Tuning an antibody against dihydroneopterin aldolase

The starting design was an antibody Fv modelled against dihydroneopterin aldolase from Gallionellaceae. Its light chain lay across a strand and the start of a helix on the target, while its heavy chain held the far end of that helix.

Target sequence: MPHVQRHEGIKLFAIIGVYEWEREAVRPLVFDVQLASERPLDLDRVEVAGRLSDWLIPCRYRLLEAQAEYLAQCMFRHWACSRVVLGIEKPGALGELARVGIRIARTR

Starting design: VH: QVQLVQSGAEVKKPGASVKVSCKAFGYTFTEYLIHWVRQAPGQGLEWVGWIKPEKGITNYAQKFQGRVTMTRDTSISTAYMELSRLRSDDTAVYYCARYDSAFTRIDIWGQGTMVTVSS VL: DIQMTQSPSSVSASVGDRVTIACRASESIEFGVNWYQQRPGKAPQLLIYAASRLQSGVPSRFSGSGSGTDFTLTINSLQPEDFATYYCQQANVPFVTFGGGTKLEIK

Predicted complex (target, then binder):
Amino acid sequence: MPHVQRHEGIKLFAIIGVYEWEREAVRPLVFDVQLASERPLDLDRVEVAGRLSDWLIPCRYRLLEAQAEYLAQCMFRHWACSRVVLGIEKPGALGELARVGIRIARTR
Amino acid sequence: QVQLVQSGAEVKKPGASVKVSCKAFGYTFTEYLIHWVRQAPGQGLEWVGWIKPEKGITNYAQKFQGRVTMTRDTSISTAYMELSRLRSDDTAVYYCARYDSAFTRIDIWGQGTMVTVSS
Amino acid sequence: DIQMTQSPSSVSASVGDRVTIACRASESIEFGVNWYQQRPGKAPQLLIYAASRLQSGVPSRFSGSGSGTDFTLTINSLQPEDFATYYCQQANVPFVTFGGGTKLEIK
């Protein structure tokens, strides 16, 4: 029976985007992480957010999709999880009423 | 036993450069970021930047872009901060500090290195 | 960058008093804030991380609270060694910002 934990609304900062002005400064990104595992992982939010923040350090991706794939693989390498659902939202990219983001689901 | 030990005080003239060292003891150097923080006399703490020793990835505060270079030598567990084109307002104590990214905290500070810039 | 506004800039208090120091972030921050104590002539020392978590070896009279943009450090029953400058700090890698500091002085 899988164990599921959710850590939603994690706001971190990274370089993301295709435009030069986007490449010159960090931007807020909002992460939603769902981890499924066969055994309890017992991860607290601070540790999840801290690891995401650490994995973002080398990231210079232009597209959220590439960043999400990378982070999902980091999660599989670091935690004994069998499935990851990862949402990444780029707040304010298209104004307040429109949100740019992705959601992926991956199985080990 | 975990500690950071910094190089000694420096006196420099305006326009010169200074390089401060920070040697790590008692932990795996490549597993933690090193932050550099300065404090002018009577003033607050000012973040200069950080280095991730594993691959030498750095990030600098905007104020120091173009004047600061952070490097490391992993074979001797030592981080370096070099500040160029020194001005009198760069007079400060410069601290290195270890960052534990798993818990988002700066938990170990070096003793500080006084850099005095005067004519 | 996220600005950290710390208040008050100084406070006078007596041994045994309860003191509260405020820190406000210009944007909501995930990790909360860290709190540091700096005694004169010494390097800062970590007291509280992730808004409310007590660092190992720190006396329980120190506590932190808050979320989003508003954070507080509370010192219950001040001791003589608590007269120092206190800084809040946000550490959303890739950048770090400190508050301006609060000097706690003996009345």

H: and L: mark the antibody's heavy and light chains, each numbered sequentially, and unprefixed residues belong to the target. L:E27, L:E30, L:R53 and H:K52 formed salt bridges with K11, R45, D44 and D54, respectively. CDR-L3 covered F13 and V26, and several hydrophobic side chains gathered around I57.

Every structure and binding outcome here was computed, with nothing measured in a lab. Each trial began from the best design so far, and only helpful swaps were carried forward.

Trial 1 combined H:K52->R with L:E30->Q. The lysine had paired with D54 and touched I57, while the glutamate had paired with R45 and touched I10. Together the swaps were predicted to be very harmful. No reliable pose emerged. Losing the charge opposite R45 may have mattered, but neither swap was tested alone.

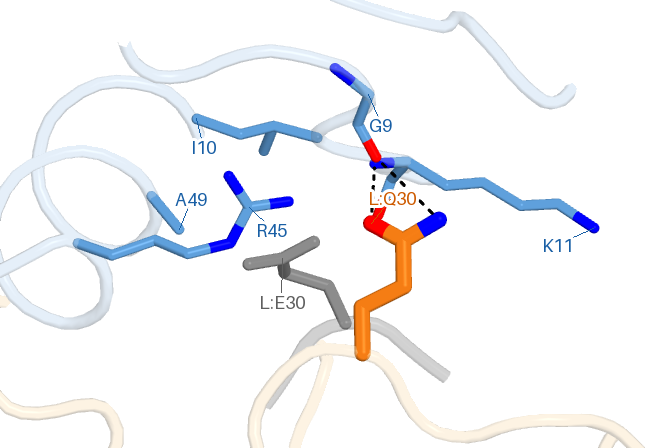
L:E30->Q near I10, K11 and R45, with the old side chain gray, the new one orange and target residues blue. Throughout, dashed lines are the polar contacts of just the one model drawn; the description keeps to bonds found in a majority of the models.

In trial 2, H:L33->G removed a side chain resting on I57, and L:R53->K replaced the arginine that met D44 and V46. This was predicted to be strongly harmful, and the antibody's placement became uncertain. Glycine offers little packing and lysine has less reach than arginine, so either could have contributed.

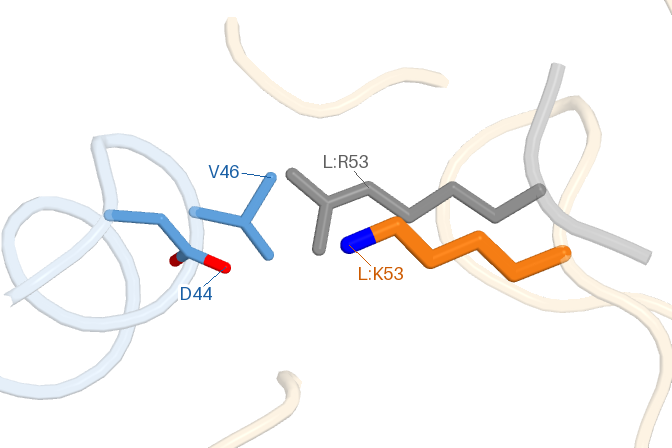
L:R53->K beside D44 and V46.

Trial 3, L:F95->Y, added a hydroxyl to a CDR-L3 ring lying against F13 and V26. The swap was predicted to be harmless, though no gain. Tyrosine kept only the V26 contact, suggesting that this ring did not need to touch F13.

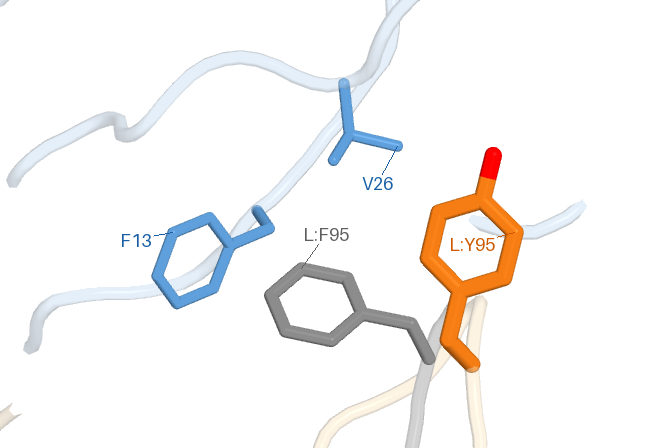
L:F95->Y beside F13 and V26.

Trial 4 used L:E30->D to shorten the acid that met I10 and R45. This too was predicted to be harmless, and glutamate stayed. Aspartate let go of I10 but preserved the salt bridge, so charge probably mattered more than length.

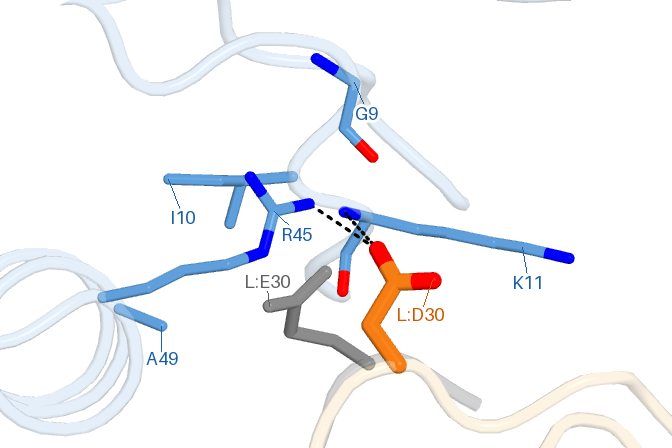
L:E30->D near I10, K11 and R45.

Trial 5 paired L:R53->S, at the contact with D44 and V46, with L:V93->L, which enlarged a side chain touching I57. The predicted effect was very harmful, with no dependable pose to inspect. Serine cannot form a salt bridge, although the bulkier leucine might also have been responsible.

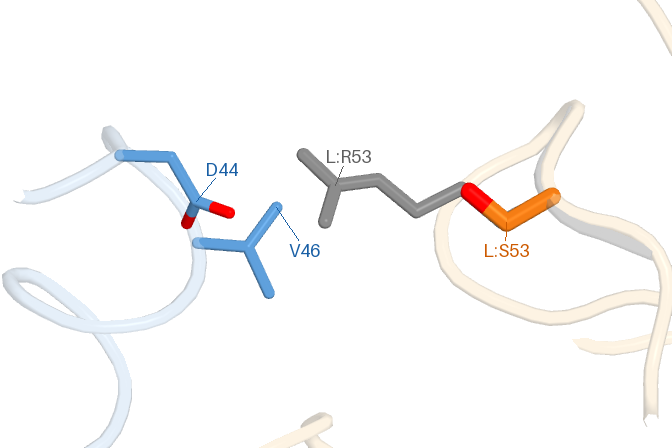
L:R53->S near D44 and V46, overlaid on the earlier design's pose.

Trial 6 made the single swap L:V93->S, replacing the valine against I57 with a small polar residue. It was predicted to be helpful and gave the best design so far. Serine sat against F13 and V26 instead. Backbone hydrogen bonds appeared from L:S28 to K11 and between L:N92 and F13, while H:L33, H:K52 and H:I57 lost their packing on I57. The smaller residue seemingly let the light chain settle along the target's strand.

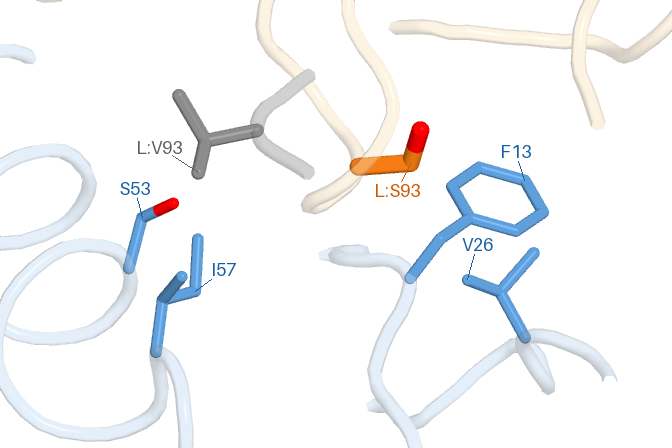
L:V93->S among F13, V26, S53 and I57.

Trial 7 brought together H:F103->H, changing a ring that covered D44, V46 and E47, and L:E30->R, reversing the charge paired with R45. The combination was predicted to be severely harmful. The complex could not be modelled with confidence. Repulsion between the arginines was a plausible cause, but the histidine's share was unknown.

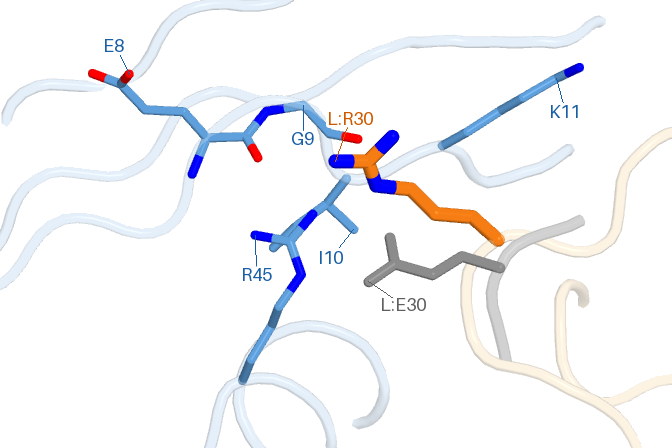
L:E30->R near K11 and R45, overlaid on the earlier design's pose.

In trial 8, L:S93->Y put a large ring where serine touched F13 and V26. This was predicted to be harmful. Tyrosine reached I57 and the earlier heavy-chain contacts there returned, but L:I2 and L:E27 left F13 and L:S28 lost its bond to K11. Like valine, tyrosine appeared to favor the helix at the strand's expense.

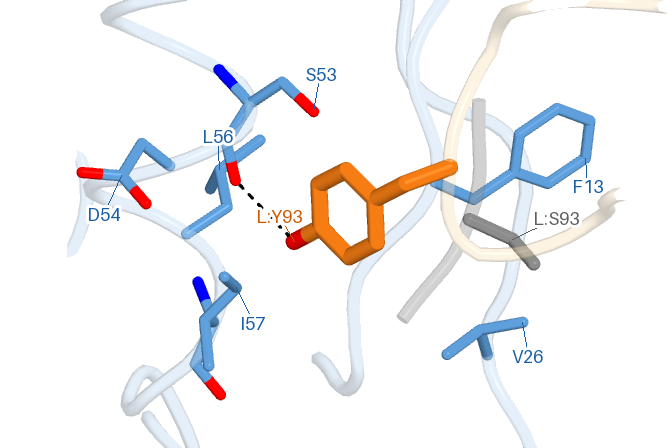
L:S93->Y among F13, V26 and I57.

Trial 9 tested L:F31->I, where the CDR-L1 phenylalanine lay on I10 and A49. The predicted effect was harmful. Isoleucine held only A49, H:F103 left V46, and the L:S28 bond to K11 disappeared. Neighbors gained contacts with I10 and K11, but these apparently could not replace the ring's span from strand to helix.

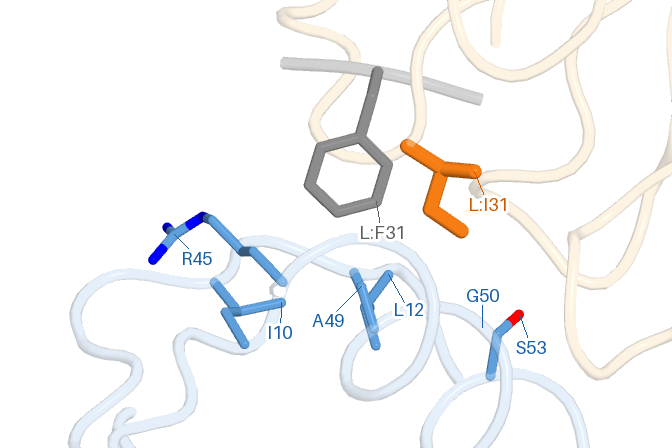
L:F31->I near I10, L12, R45 and A49.

Trial 10 joined H:L33->I, at a residue now only grazing D54, with H:F103->A, which removed the ring over D44, V46 and E47. The pair was predicted to be helpful, and both entered the best design so far. Isoleucine still just brushed D54, and alanine scarcely reached V46. However, H:K52 and H:S101 gained hydrogen bonds to D54, and H:A102 met E47. Taking a bulky hydrophobic ring away from acidic residues may have eased CDR-H3 into place, though neither swap could be credited alone.

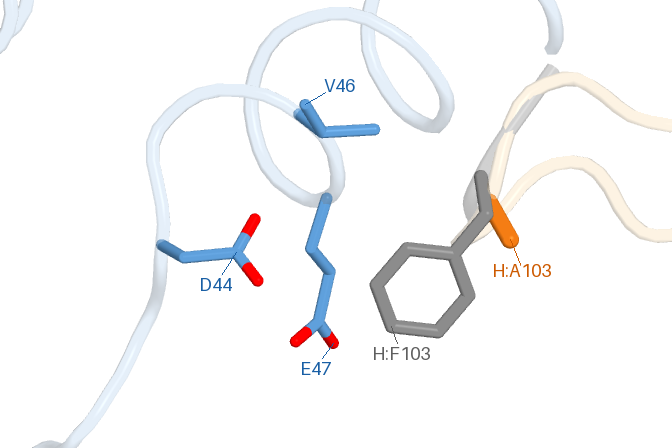
H:F103->A beside D44, V46 and E47.

Trial 11 made H:T104->S, at a residue in faint contact with V46 and G50, and L:R53->N, at the arginine on D44 and V46. These were predicted to be very harmful together, leaving no trustworthy pose. The missing charge opposite D44 was again a suspect, as was the smaller CDR-H3 side chain.

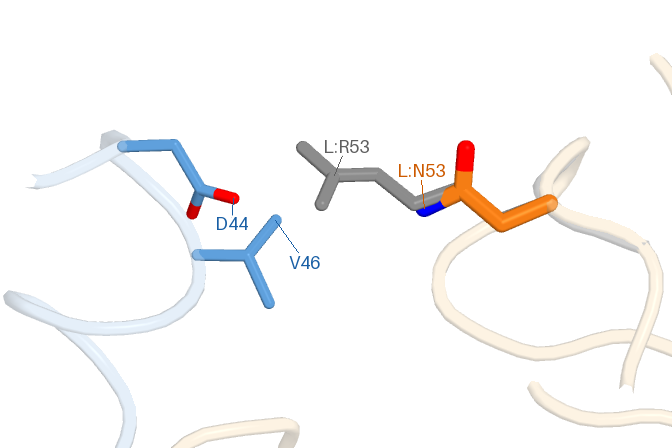
L:R53->N near D44 and V46, overlaid on the earlier design's pose.

Trial 12, L:S52->D, changed a CDR-L2 serine with no consistent target contact. It was predicted to be strongly harmful. The antibody had no clear placement afterward, and the contacts did not explain why.

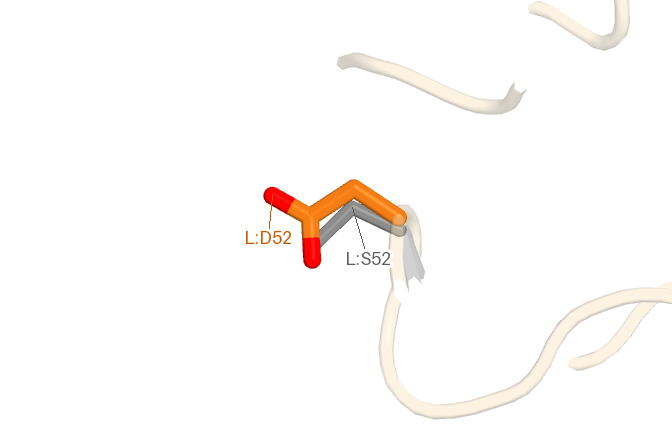
L:S52->D overlaid on the earlier design's pose, with no target residue close enough to draw.

In trial 13, H:T104->L enlarged the threonine that only skimmed V46 and G50. Predicted to be helpful, the swap joined the best design so far. Leucine packed against both residues. H:K52 and H:I57 regained I57, while the D54 hydrogen bonds and E47 contact from trial 10 were lost. Glycine leaves an open patch on a helix, and leucine probably had the reach to cover it.

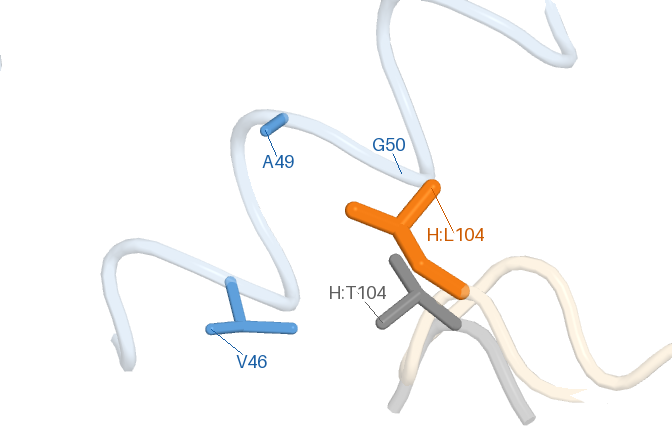
H:T104->L beside V46, A49 and G50.

Trial 14 introduced two aromatics, L:S28->W and L:E30->F. Both original residues had hydrogen bonded with K11, and the glutamate had also paired with R45. The result was predicted to be severely harmful, and no reliable pose remained. Crowding at the strand, loss of the salt bridge or both could have been the cause.

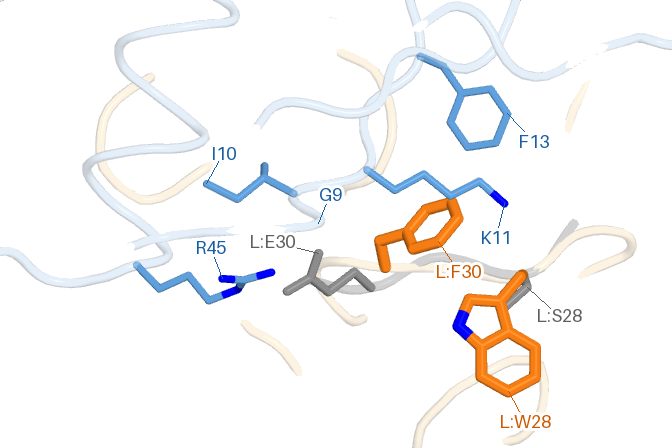
L:S28->W and L:E30->F near K11, F13 and R45, overlaid on the earlier design's pose.

Trial 15 combined L:S28->K, at the backbone bond to K11, with L:R53->Y, at the contact with D44 and V46. This pair was also predicted to be very harmful. With the pose uncertain, the reasons were tentative: tyrosine cannot match the charge of D44, and lysine might have repelled K11.

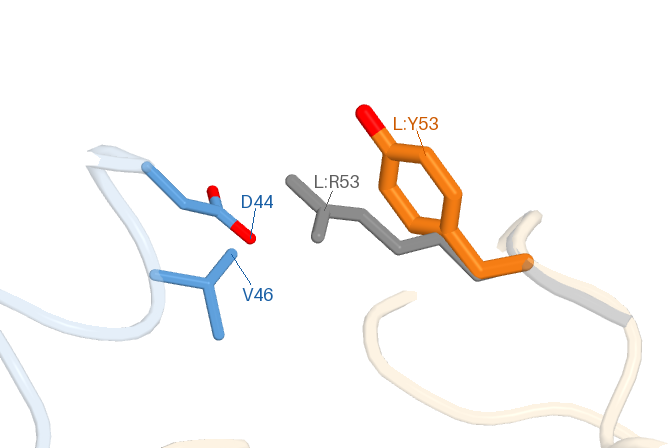
L:R53->Y near D44 and V46, overlaid on the earlier design's pose.

In trial 16, H:W50->E replaced a ring on I57, and L:P94->W replaced a proline nestled against A14, I15 and V26. The predicted effect was harmful. The new tryptophan made a backbone hydrogen bond with F13 and touched A14, I15, L56 and I57, and the D54 hydrogen bonds returned. But glutamate hardly reached I57, and H:K52 and H:I57 lost it. The weakened heavy-chain packing may have outweighed the gains, though the swaps were not separated.

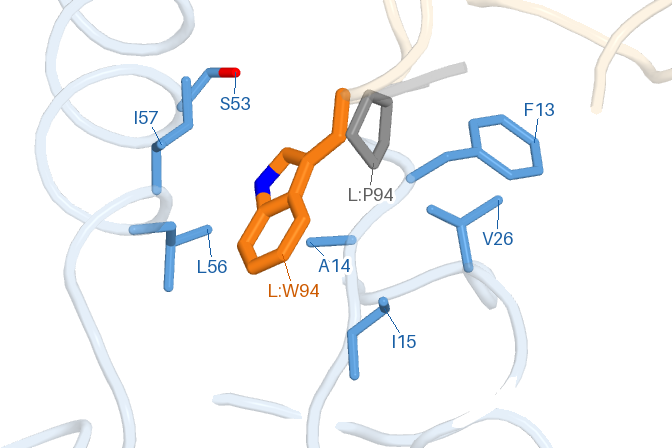
L:P94->W among F13, A14, I15, V26, L56 and I57.

Trial 17 tested L:A50->Y, at an alanine just within reach of V46. It was predicted to be strongly harmful. Tyrosine did rest on V46, but H:K52 and H:I57 came off I57, and L:S28 lost its bond to K11. The added bulk may have levered the antibody out of position.

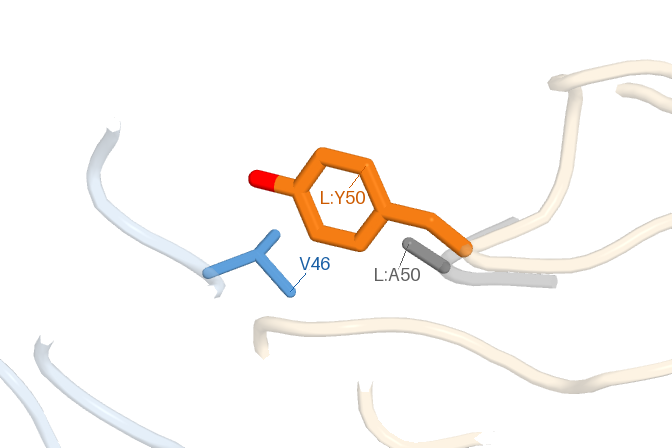
L:A50->Y beside V46.

The best design overall came from trial 13 and carried L:V93->S, H:L33->I, H:F103->A and H:T104->L. It was predicted to be a large improvement on the start, with a confidently modelled interface.

Final design: VH: QVQLVQSGAEVKKPGASVKVSCKAFGYTFTEYIIHWVRQAPGQGLEWVGWIKPEKGITNYAQKFQGRVTMTRDTSISTAYMELSRLRSDDTAVYYCARYDSAALRIDIWGQGTMVTVSS VL: DIQMTQSPSSVSASVGDRVTIACRASESIEFGVNWYQQRPGKAPQLLIYAASRLQSGVPSRFSGSGSGTDFTLTINSLQPEDFATYYCQQANSPFVTFGGGTKLEIK

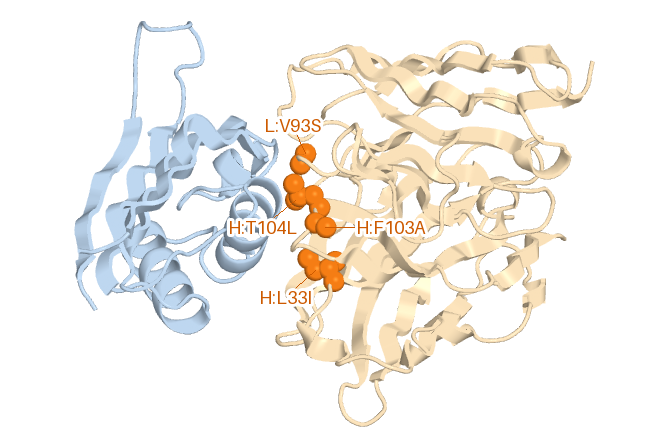
The final complex, with the target pale blue, the antibody pale orange and side chains that differ from the start as orange spheres.

Against this target, the predictions favored a light chain lying close along the strand, with backbone hydrogen bonds from L:S28 to K11 and L:N92 to F13. That went with a small serine at L:93, an aromatic L:F31 spanning strand and helix, and L:P94 and L:F95 covering I15 and V26. Along the helix, they favored a longer hydrophobic residue at H:104 over V46 and G50, with H:W50 and H:I57 around I57. A small residue at H:103 may also have helped.

The favored designs kept an acid at L:30 facing R45, arginine at L:53 facing D44 and lysine at H:52 facing D54, although the evidence against giving these up came only from paired swaps. The predictions argued against tyrosine at L:50 or L:93, isoleucine at L:31 and aspartate at L:52. Extra bulk seemed to pay where it filled open space and left the hold on the strand intact.